Target, a helix-turn-helix domain protein from Micrococcales: MGNGFGEKLRAERLERGLTQAELGRDLYSPSYISLLETGRREPTAEVIEELARRLELAPKALEAWSQPVSVSDAEYVLAGLYARQAWDLRDYPLAASHASTAAQIALEAKNTSAWWNMTYMQAECLMKQGQLKECQQIIQHLLEHPMATESAGLASAPARCLPPSATDKGSCPPPSSTPRKP
Binder, the 64-residue starting design: GKKELIEDIESAMESYEKAFQILKSLEKIPVSDKRKKKLIKKIGRFIKLVTKNLFKMIKRELKQ

The predicted pose of the binder on its target:
Amino acid sequence: MGNGFGEKLRAERLERGLTQAELGRDLYSPSYISLLETGRREPTAEVIEELARRLELAPKALEAWSQPVSVSDAEYVLAGLYARQAWDLRDYPLAASHASTAAQIALEAKNTSAWWNMTYMQAECLMKQGQLKECQQIIQHLLEHPMATESAGLASAPARCLPPSATDKGSCPPPSSTPRKP
Amino acid sequence: GKKELIEDIESAMESYEKAFQILKSLEKIPVSDKRKKKLIKKIGRFIKLVTKNLFKMIKRELKQ
């Protein structure tokens, strides 16, 4: 799942035509920049100041991307963690319940990306429970949502859950290289 | 087997990391906030759940 700081950092880097190596040159490895962009590492104040300088941004602009998560934001992220735990235990009704809670909280917080991801998880749970019609209805709704057009990475996972004719556009963005553990 | 235990440990570490990220994200919210207090308790319960499942897997592996 993406994060606010990392996604905005990546967008600013790409807008300037910089590689991760070029952005990090002399101080940060490309893998460290990647960890920041994927949200696996939190930047320190010193890192924020240096990256802001390299991107020609006010340091407060980058700091704003790291704005404290509201309690509602934290609540839906935690509900998503509970959903993933239930999924790992094969308790798909419980996973769907937690994902529904996460999606509802995310929607109220106006975090459309989180809502979309958790709604996709609900469809996955329905598929695991054999409720394929309901799964397809949710998946088609997600693929028709403006999020799917704006975030090609988000669209690739739901498209894999539909028969090929249901994806109708014919071009699916390449799947993100998941950090697959064997 | 051993591969399954390693995968389970990696999954648990990822869950702990994400729970820690949530705690860090709450740093600037006032400690008096009732919703923050409730959320911290829920995070604690989540960590206990992950740890309990991990210990079950370790215990099962040691019996082999």
């Amino acid at each position: 799942m993406g994060n606010g700081f990392g996604e905005k950092l990546r967008a600013e880097r790409l807008e300037r035509g910089l590689t991760q190596a070029e952005l990090g040159r002399d101080l940060y490895s490309p893998s460290y920049i990647s960890l920041l962009e994927t949200g696996r590492r939190e930047p320190t104040a010193e890192v924020i100041e240096e990256l802001a300088r390299r991107l020609e941004l006010a340091p407060k602009a980058l700091e704003a991307w790291s704005q404290p998560v509201s309690v509602s934001d934290a609540e839906y992220v935690l509900a998503g963690l509970y959903a993933r735990q239930a999924w790992d235990l094969r308790d798909y009704p419980l996973a769907a319940s937690h994902a529904s809670t996460a999606a509802q909280i995310a929607l109220e917080a106006k975090n459309t990306s989180a809502w979309w991801n958790m709604t996709y998880m609900q469809a996955e749970c329905l598929m695991k429970q054999g409720q394929l019609k309901e799964c397809q209805q949710i998946i088609q709704h997600l693929l028709e949502h403006p999020m799917a057009t704006e975030s090609a990475g988000l669209a690739s996972a739901p498209a894999r859950c539909l028969p090929p004719s249901a994806t109708d556009k014919g071009s699916c963005p390449p799947p993100s290289s998941t950090p697959r553990k064997p | 087997g051993k591969k399954e235990l390693i995968e389970d440990i990696e999954s648990a570490m990822e869950s702990y990391e994400k729970a820690f990220q949530i705690l860090k994200s709450l740093e600037k919210i006032p400690v008096s906030d009732k919703r923050k207090k409730k959320l911290i308790k829920k995070i604690g319960r989540f960590i206990k759940l992950v740890t309990k499942n991990l210990f079950k897997m370790i215990k099962r592996e040691l019996k082999q």

The binder is a minibinder whose two helices, joined by a loop, lie against one face of the target. That face runs from a loop (Gln67 to Val69) along a helix (Val71 to Leu81) to a second helical stretch ending near Arg90. Its middle is greasy, with Val71, Ala74, Val77, Leu78, Leu81 and Tyr82. Charge sits around it: Glu75 and Asp88 are acidic, Arg84 and Arg90 basic.

In the starting design, binder helix 1 contributes Lys18, Ile22, Ser25 and Leu26, and the loop contributes Ile29. Helix 2 contributes Arg35, Leu39, Lys42, Ile43, Phe46 and Leu49. Phe46 reaches the most target residues: Leu78, Leu81, Tyr82 and Gln85. Arg35 pairs with Glu75, hydrogen-bonds to Ser72 and lies against Val71.

The structures and effects below are computed by a prediction model, not measured, and real binding may differ. Each candidate is compared with the working design, the best one so far, which at first is the starting design.

## Glu17, Ser25, Lys28 and Phe55

What happens when helix 1 takes E17D/S25N/K28S and the far part of helix 2 takes F55K?

The combination is predicted to be tolerated, with no clear change, and the working design stays as it is. Residue 55 has no steady target contact before or after. Asp17 loses a slight touch on the target's Arg40, and Ser28 loses one on Pro68. Asn25 trades Ser25's contact with Val69 for light ones with Gln67 and Pro68. Elsewhere, the binder's Ser11 gains a hydrogen bond to Arg84, while its Asp8 comes near the like-charged Asp88. The small effect probably reflects how little these four side chains contribute at the edge of the site.

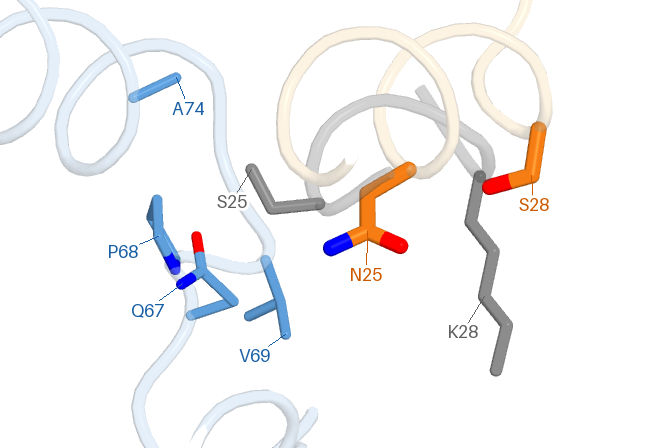
S25N and K28S near target residues Gln67, Pro68, Val69 and Ala74, with the old side chains in gray, the new ones in orange and the target's residues in blue. Here and below, any dashes link polar atoms that lie close in one sampled model; some don't hold up in repeat predictions, and the text doesn't count them.

## Ile22 and Lys42

Can two conservative swaps, I22V in helix 1 and K42R in helix 2, shift the balance?

They are predicted to be tolerated; binding comes out about the same, so neither mutation is carried forward. Val22 still touches the target's Ala74 and Val77 but no longer Leu78, as expected of a shorter side chain. Arg42 keeps everything Lys42 had: contact with Leu78 and a hydrogen bond from its own backbone to Tyr82. The binder also shifts. Its Asp8 gains a salt bridge with Arg90, while Arg35 loses its links to Ser72 and Glu75. These gains and losses may roughly cancel.

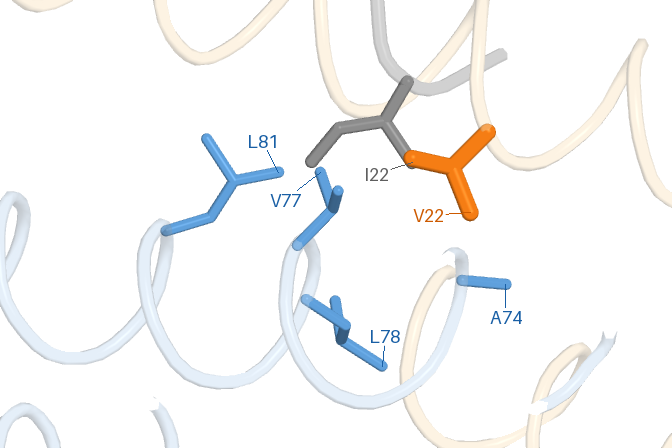
I22V beside target residues Ala74, Val77, Leu78 and Leu81.

## Ala19, Arg35, Leu39 and Lys42

How does the interface respond to A19W in helix 1 together with R35M/L39Q/K42A in helix 2?

This candidate is predicted to be strongly damaging, and the working design is unchanged. The model no longer settles on a reliable placement, so there are no new contacts to interpret. What is at stake is clear from the old ones: Arg35's salt bridge with the target's Glu75, Leu39's contact with Ala74 and Glu75, and Lys42's with Leu78. Methionine cannot replace arginine's charge, and glutamine is more polar than leucine, so both may contribute. The bulky Trp19 may too, and nothing here separates them.

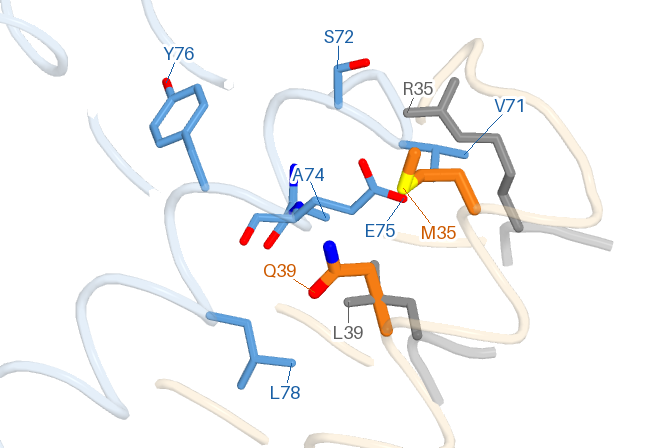
R35M and L39Q near target residues Val71, Ser72, Ala74, Glu75, Tyr76 and Leu78.

## Ile29 and Arg35

Does the Val71 end of the site accept I29V in the loop and R35L at the start of helix 2?

The pair is predicted to impair binding, plainly though not drastically, and is dropped. Leu35 still rests against the target's Val71 but has lost the hydrogen bond to Ser72 and the salt bridge with Glu75. Val29 makes only light contact with Val69 and Val71. The pose moves as well: the binder's Val31 now meets Val71, while Leu39 leaves Ala74. The likeliest cost is the charge pairing that leucine cannot make, although I29V may share the blame.

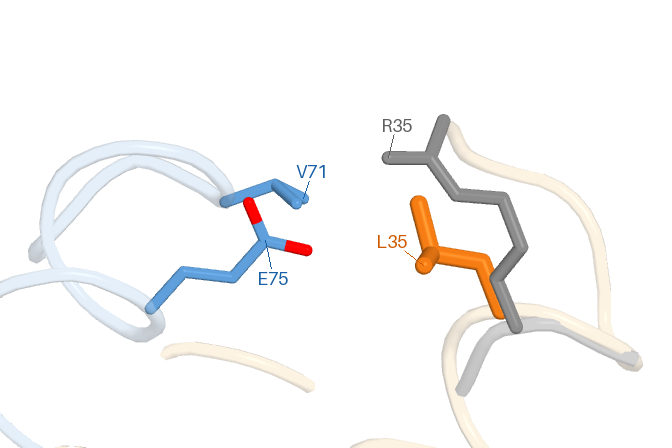
R35L near target residues Val71 and Glu75.

## Ser25 and Phe46

What if a charge enters each helix, through S25D in helix 1 and F46K in helix 2?

Predicted binding is weakened severely, and the working design stands. No dependable pose remains to show where Asp25 or Lys46 would go. Before the change, Ser25 sits on the target's Val69, and Phe46 covers Leu78, Leu81, Tyr82 and Gln85. Swapping a large aromatic ring for a charged chain in such greasy surroundings is a probable cause, but S25D is not tested apart from it.

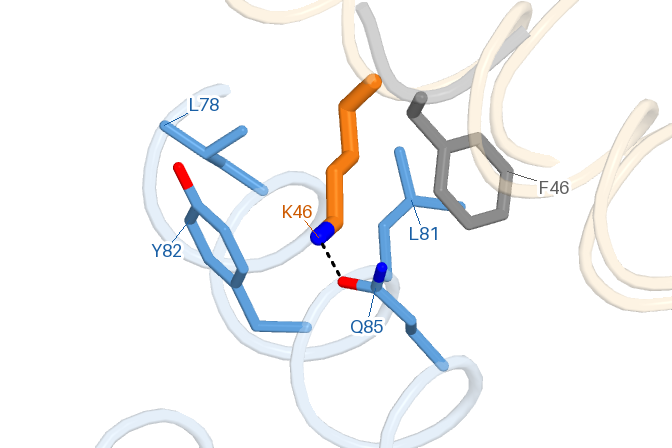
F46K beside target residues Leu78, Leu81, Tyr82 and Gln85.

## Glu7, Lys18, Ala19 and Leu26

Four mutations fall along helix 1: E7F/K18E/A19F/L26M. How does the helix cope?

Poorly: the set is predicted to be highly damaging, and none of it is kept. The model gives no trustworthy docked arrangement. In the working design Lys18 lies against the target's Leu81, Ala19 grazes the same residue, Leu26 meets Ala74, and Glu7 has no steady contact. Phenylalanine is far larger than alanine, so crowding at position 19 is one possible reason. The reversed charge at position 18 is another candidate cause, and the group cannot be untangled.

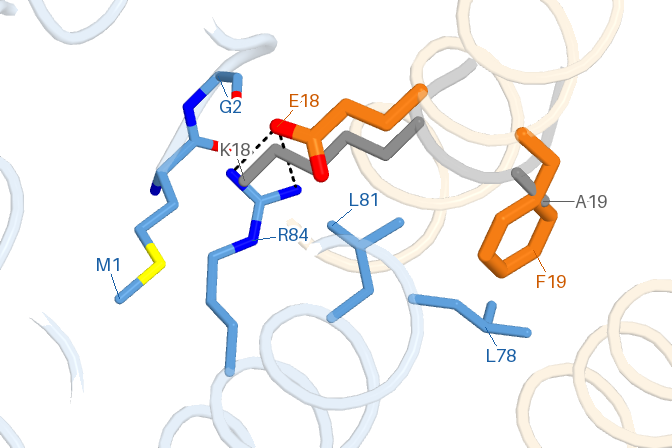
K18E and A19F near target residues Met1, Gly2, Leu78, Leu81 and Arg84.

## Glu7, Arg35, Lys36 and Lys42

What becomes of the design with E7K in helix 1 and R35P/K36Y/K42L in helix 2?

It is predicted to bind far worse, so the working design is retained. Again the predicted placement is too uncertain to read. Arg35 and Lys42 both have contacts to lose, the first with the target's Val71, Ser72 and Glu75, the second with Leu78 and Tyr82. Glu7 and Lys36 have no steady ones. Proline is a poor fit within a helix and carries no charge for Glu75, which makes R35P a suspect, though not a proven culprit.

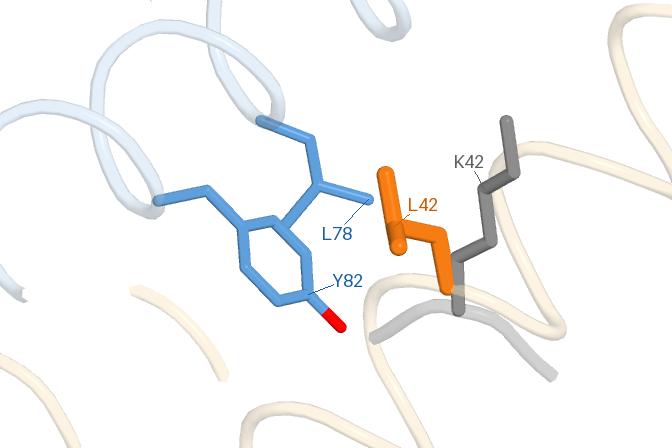
K42L near target residues Leu78 and Tyr82.

## Glu17 and Ile22

Can helix 1 accommodate an aromatic ring, with I22Y introduced alongside E17D?

The change is predicted to impair binding greatly and is not carried forward. This time the pose can be read. Tyr22 keeps the target's Ala74 and reaches Pro68, but gives up Val77 and Leu78. As the binder shifts, Ile29 loses Val71, Arg35 loses its hydrogen bond to Ser72, and Lys42's backbone loses its bond to Tyr82. A new salt bridge between the binder's Asp8 and Arg90 does not make up for this. Tyrosine is probably too large here; E17D also sits in the first candidate, which is tolerated.

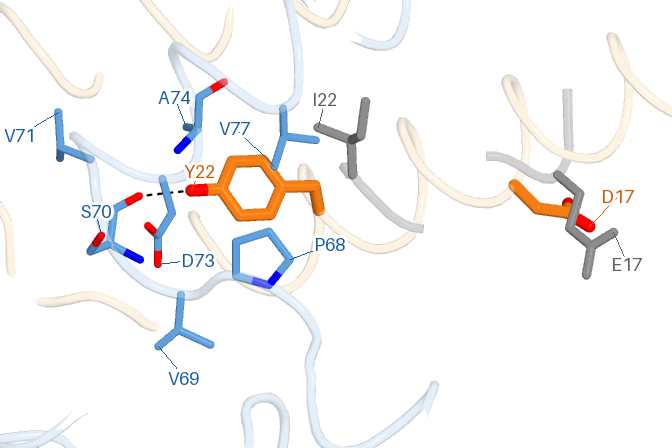
E17D and I22Y near target residues Pro68, Val69, Ser70, Val71, Asp73, Ala74 and Val77.

## Ile22, Arg35, Leu39 and Phe46

Three of these swaps look modest in shape: how does I22T/R35M/L39I/F46Y perform as a set?

It is predicted to be severely damaging, and the working design remains. With no settled pose, only the old contacts can guide us. All four positions matter there: Ile22 touches the target's Ala74, Val77 and Leu78, Arg35 pairs with Glu75, Leu39 meets Ala74 and Glu75, and Phe46 covers the Leu78 to Gln85 stretch. The set adds polarity at positions 22 and 46 and removes a charge at 35. Any of these could hurt, and their shares are unknown.

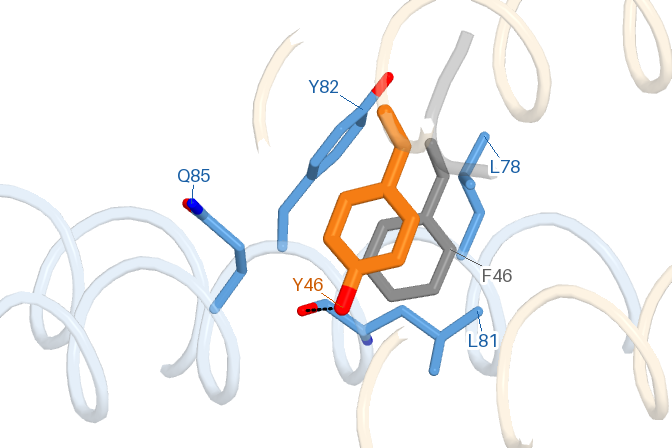
F46Y beside target residues Leu78, Leu81, Tyr82 and Gln85.

## Lys28 and Leu39

How much does side-chain length matter when L39A in helix 2 is combined with K28S in helix 1?

The pair is predicted to weaken binding, by a plain margin, and is set aside. Ser28 keeps the same slight touch on the target's Pro68 that Lys28 had. Ala39, however, loses Ala74 and Glu75 and only skims Leu78. The binder's Val50 gains contact with Gln85, evidently without compensating. The simplest reading is that alanine is too short to fill leucine's place, and K28S also appears in the tolerated first candidate.

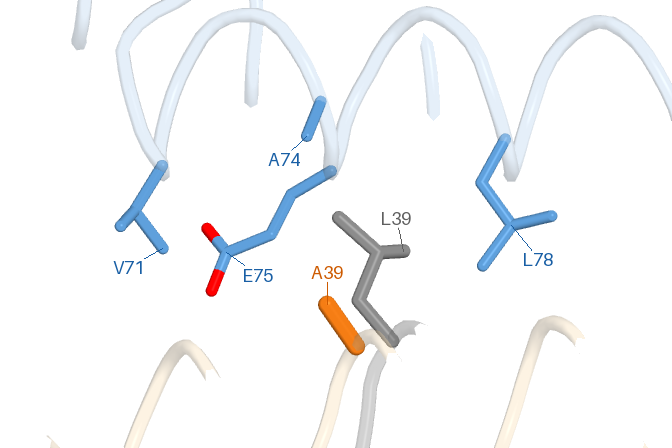
L39A near target residues Val71, Ala74, Glu75 and Leu78.

## Lys28, Asp33, Ile43 and Phe46

What if the greasy stretch of helix 2 turns polar, through I43K/F46Q, with K28T and D33F added nearer the loop?

The result is predicted to be very damaging, and nothing is kept. The model finds no firm binding arrangement. Ile43 and Phe46 both lean on the target's Leu78 in the working design, and Phe46 also covers Leu81, Tyr82 and Gln85. Replacing both with polar side chains probably removes much of that greasy contact. K28T and D33F remain possible contributors.

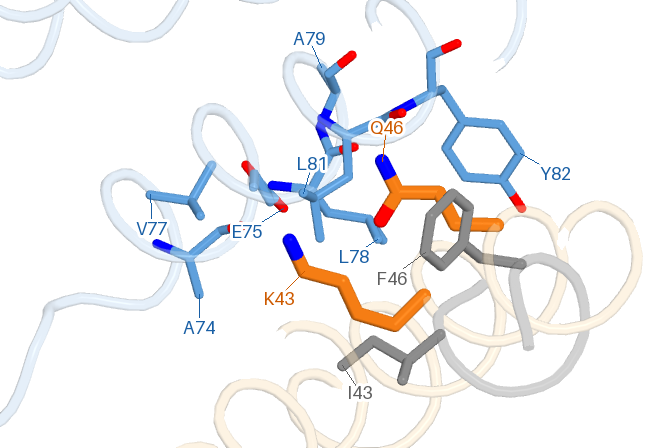
I43K and F46Q near target residues Ala74, Glu75, Val77, Leu78, Ala79, Leu81 and Tyr82.

## Glu17, Ala19, Arg35 and Leu39

Does it help to make helix 1 greasier with E17M/A19L while helix 2 takes R35S/L39K?

No: the combination is predicted to weaken binding badly, and the working design holds. The pose is again too unsure to give new contacts. Arg35 and Leu39 normally work side by side at the target's Glu75. Serine has no charge to pair with that acid, and lysine puts a charge where leucine meets Ala74. These are plausible reasons, but the helix 1 mutations are not excluded.

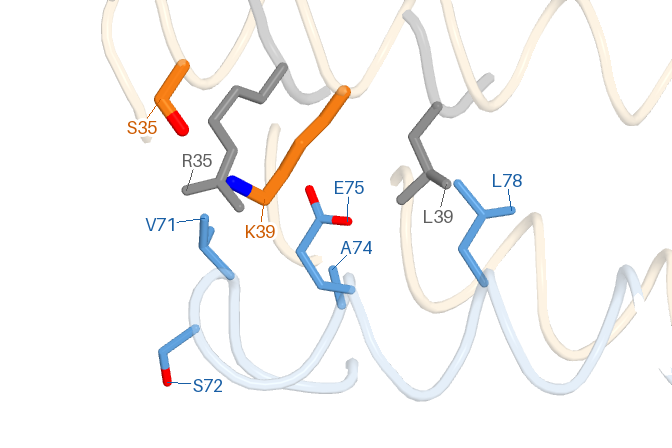
R35S and L39K near target residues Val71, Ser72, Ala74, Glu75 and Leu78.

## Lys18 and Ser25

What does helix 1 gain or lose with K18I/S25N?

The pair is predicted to improve binding, and both mutations enter the working design. Ile18 keeps the target's Leu81 and adds Glu42. Asn25 moves from Val69 to Gln67. The pose shifts too, with the binder's Asp8 forming a salt bridge with Arg90, though close to the like-charged Asp88, and Ser11 hydrogen-bonding to Arg84. Ile22 gives up Leu78. A greasy side chain probably suits Leu81 better than a charged one. S25N alone is not tested, but it is also part of the tolerated first candidate.

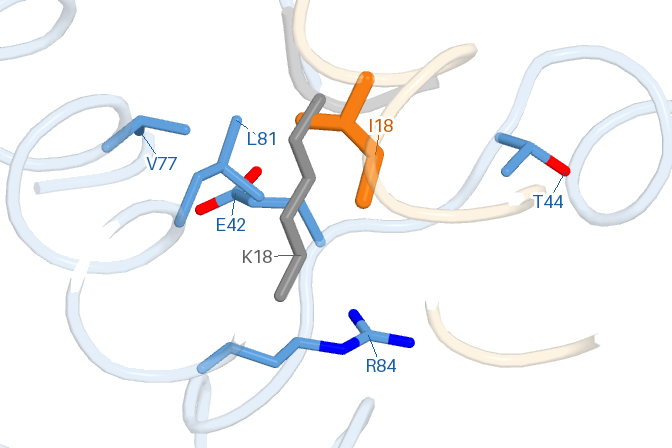
K18I near target residues Glu42, Thr44, Val77, Leu81 and Arg84.

## Lys36 and Ile43

With K18I/S25N now in place, how does helix 2 take K36M/I43H?

The two mutations are predicted to impair binding heavily, so neither is adopted. The contacts do not explain so large a drop. His43 still rests on the target's Leu78, Met36 has no steady contact, just like Lys36, and the binder's Leu49 even gains Tyr82. Histidine is more polar than isoleucine, which may suit Leu78 less well, but that is only a partial suggestion.

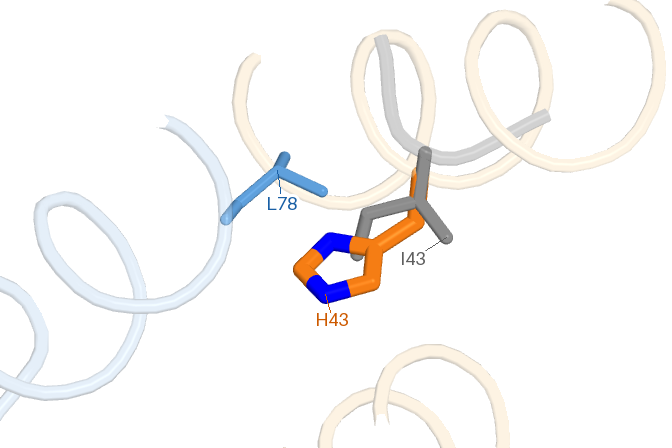
I43H beside target residue Leu78.

## Arg35 and Phe46

Are close relatives good enough, with R35K keeping the charge and F46W keeping an aromatic ring?

The exchange is predicted to be damaging, clearly but not extremely, and the working design does not change. Lys35 loses both the target's Val71 and the salt bridge with Glu75. Trp46 holds Leu81 and Tyr82 and adds a side-chain hydrogen bond to the backbone of Leu81, but leaves Leu78 and Gln85. Farther off, the binder's Asp8 loses Arg90, and Glu14 loses Tyr32 and Arg84. Small gains at Ala45, Leu78 and Gln85 do not offset this. Like charge alone seems not to replace arginine, although the two mutations are not separated.

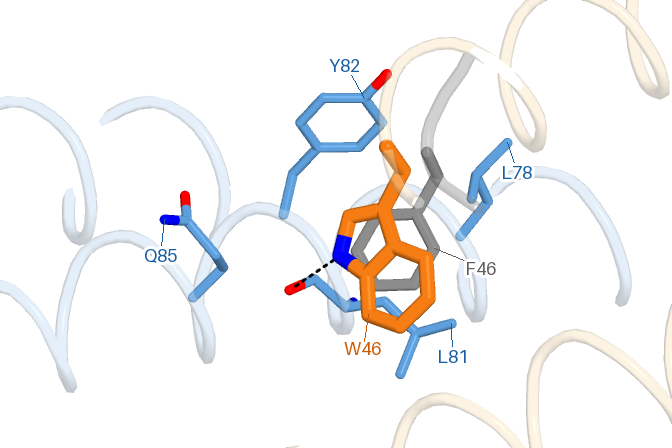
F46W near target residues Leu78, Leu81, Tyr82 and Gln85.

## Glu17, Phe20, Ile29 and Asn53

What does a more polar set do: E17D/F20Y in helix 1, I29Q in the loop and N53R in helix 2?

It is predicted to be advantageous, and all four mutations join the working design. Gln29 gives up Ile29's contacts with the target's Val69, Ser70 and Val71, but its side chain hydrogen-bonds to the backbone of Val69. Asn25, already present, now bonds to the backbones of Gln67 and Val69. Arg53 lightly touches Gln85, Asp88 and Leu89, Asp17 loses Thr44, and residue 20 has no steady contact either way. Glu14 loses Tyr32 and Arg41, and Ser15 loses Arg84. Polar side chains probably suit this loop's exposed backbone, though the credit belongs to the set.

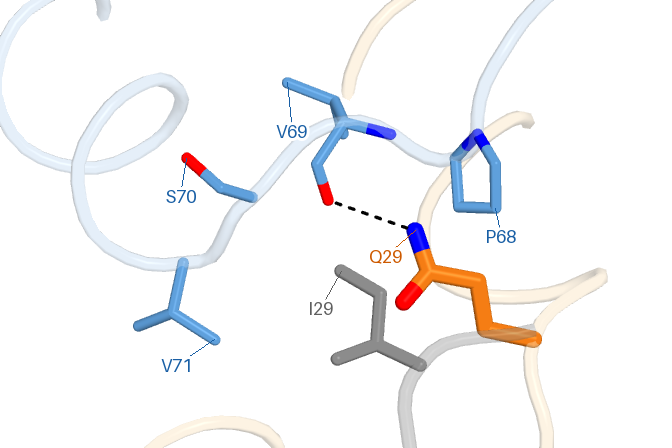
I29Q near target residues Pro68, Val69, Ser70 and Val71.

## Ser11, Arg35, Lys36 and Leu49

Can the design absorb S11R in helix 1 and R35S/K36P/L49Q in helix 2?

It cannot, by prediction: binding is strongly impaired, and the working design is kept. Arg11 forms a salt bridge with the target's Asp88, but the hydrogen bonds of Ser11 to Arg84 and Asp88 are gone. Ser35 loses Ser72 and Glu75, and both it and Pro36 only brush Val71. Gln49 has a weaker hold on Tyr82. The one new salt bridge probably cannot repay the lost contacts, and proline is again awkward in a helix.

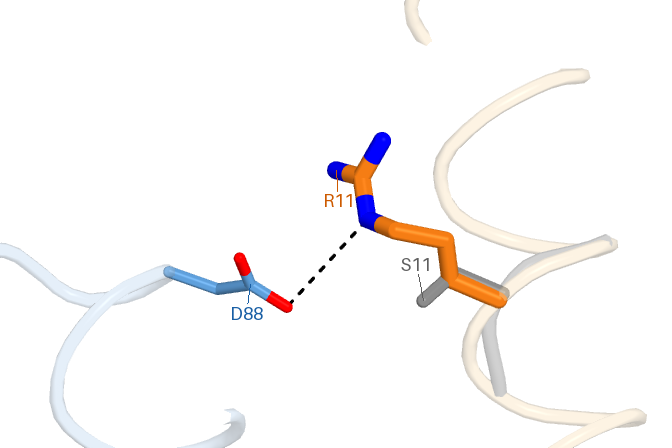
S11R near target residue Asp88.

## The design that stands

The best design overall is the starting design with E17D/K18I/F20Y/S25N/I29Q/N53R, and it is predicted to bind far better than the start: GKKELIEDIESAMESYDIAYQILKNLEKQPVSDKRKKKLIKKIGRFIKLVTKRLFKMIKRELKQ

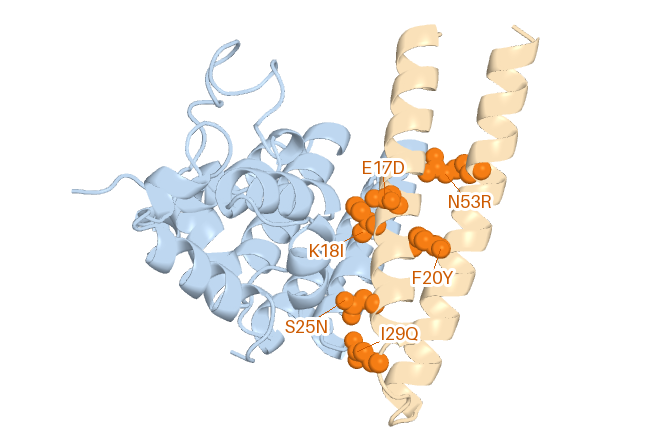
The whole final complex, with the target in pale blue, the binder in pale orange and the side chains that differ from the start as orange spheres.

## What this target wants from a binder

Every candidate combines mutations, so these lessons are what the predictions favor, not isolated effects. On helix 2, they favor keeping a greasy row against the target's Ala74, Leu78, Leu81 and Tyr82: Leu39, Ile43, Phe46 and Leu49. Every replacement tried at these positions belongs to a weakened candidate, even the near relatives L39I, F46Y and F46W. Arg35 deserves the same care. It serves Val71, Ser72 and Glu75 together, and no substitute, lysine included, appears in a successful set.

On helix 1, position 18 favors a greasy side chain facing Leu81. Position 22 wants a medium-sized greasy one near Ala74: valine is tolerated, while the sets with tyrosine or threonine fail. Near the loop from Gln67 to Val69, polar, uncharged side chains such as Asn25 and Gln29 look useful, whereas the set with Asp25 fails. Acidic residues on helix 1 suit the basic edge: in the final model, Glu4 pairs with Arg90 and Glu14 with Arg84.

It seems wise to avoid polar or charged replacements in the greasy row, proline within helix 2, and large side chains at position 19, though each of these was only seen in company.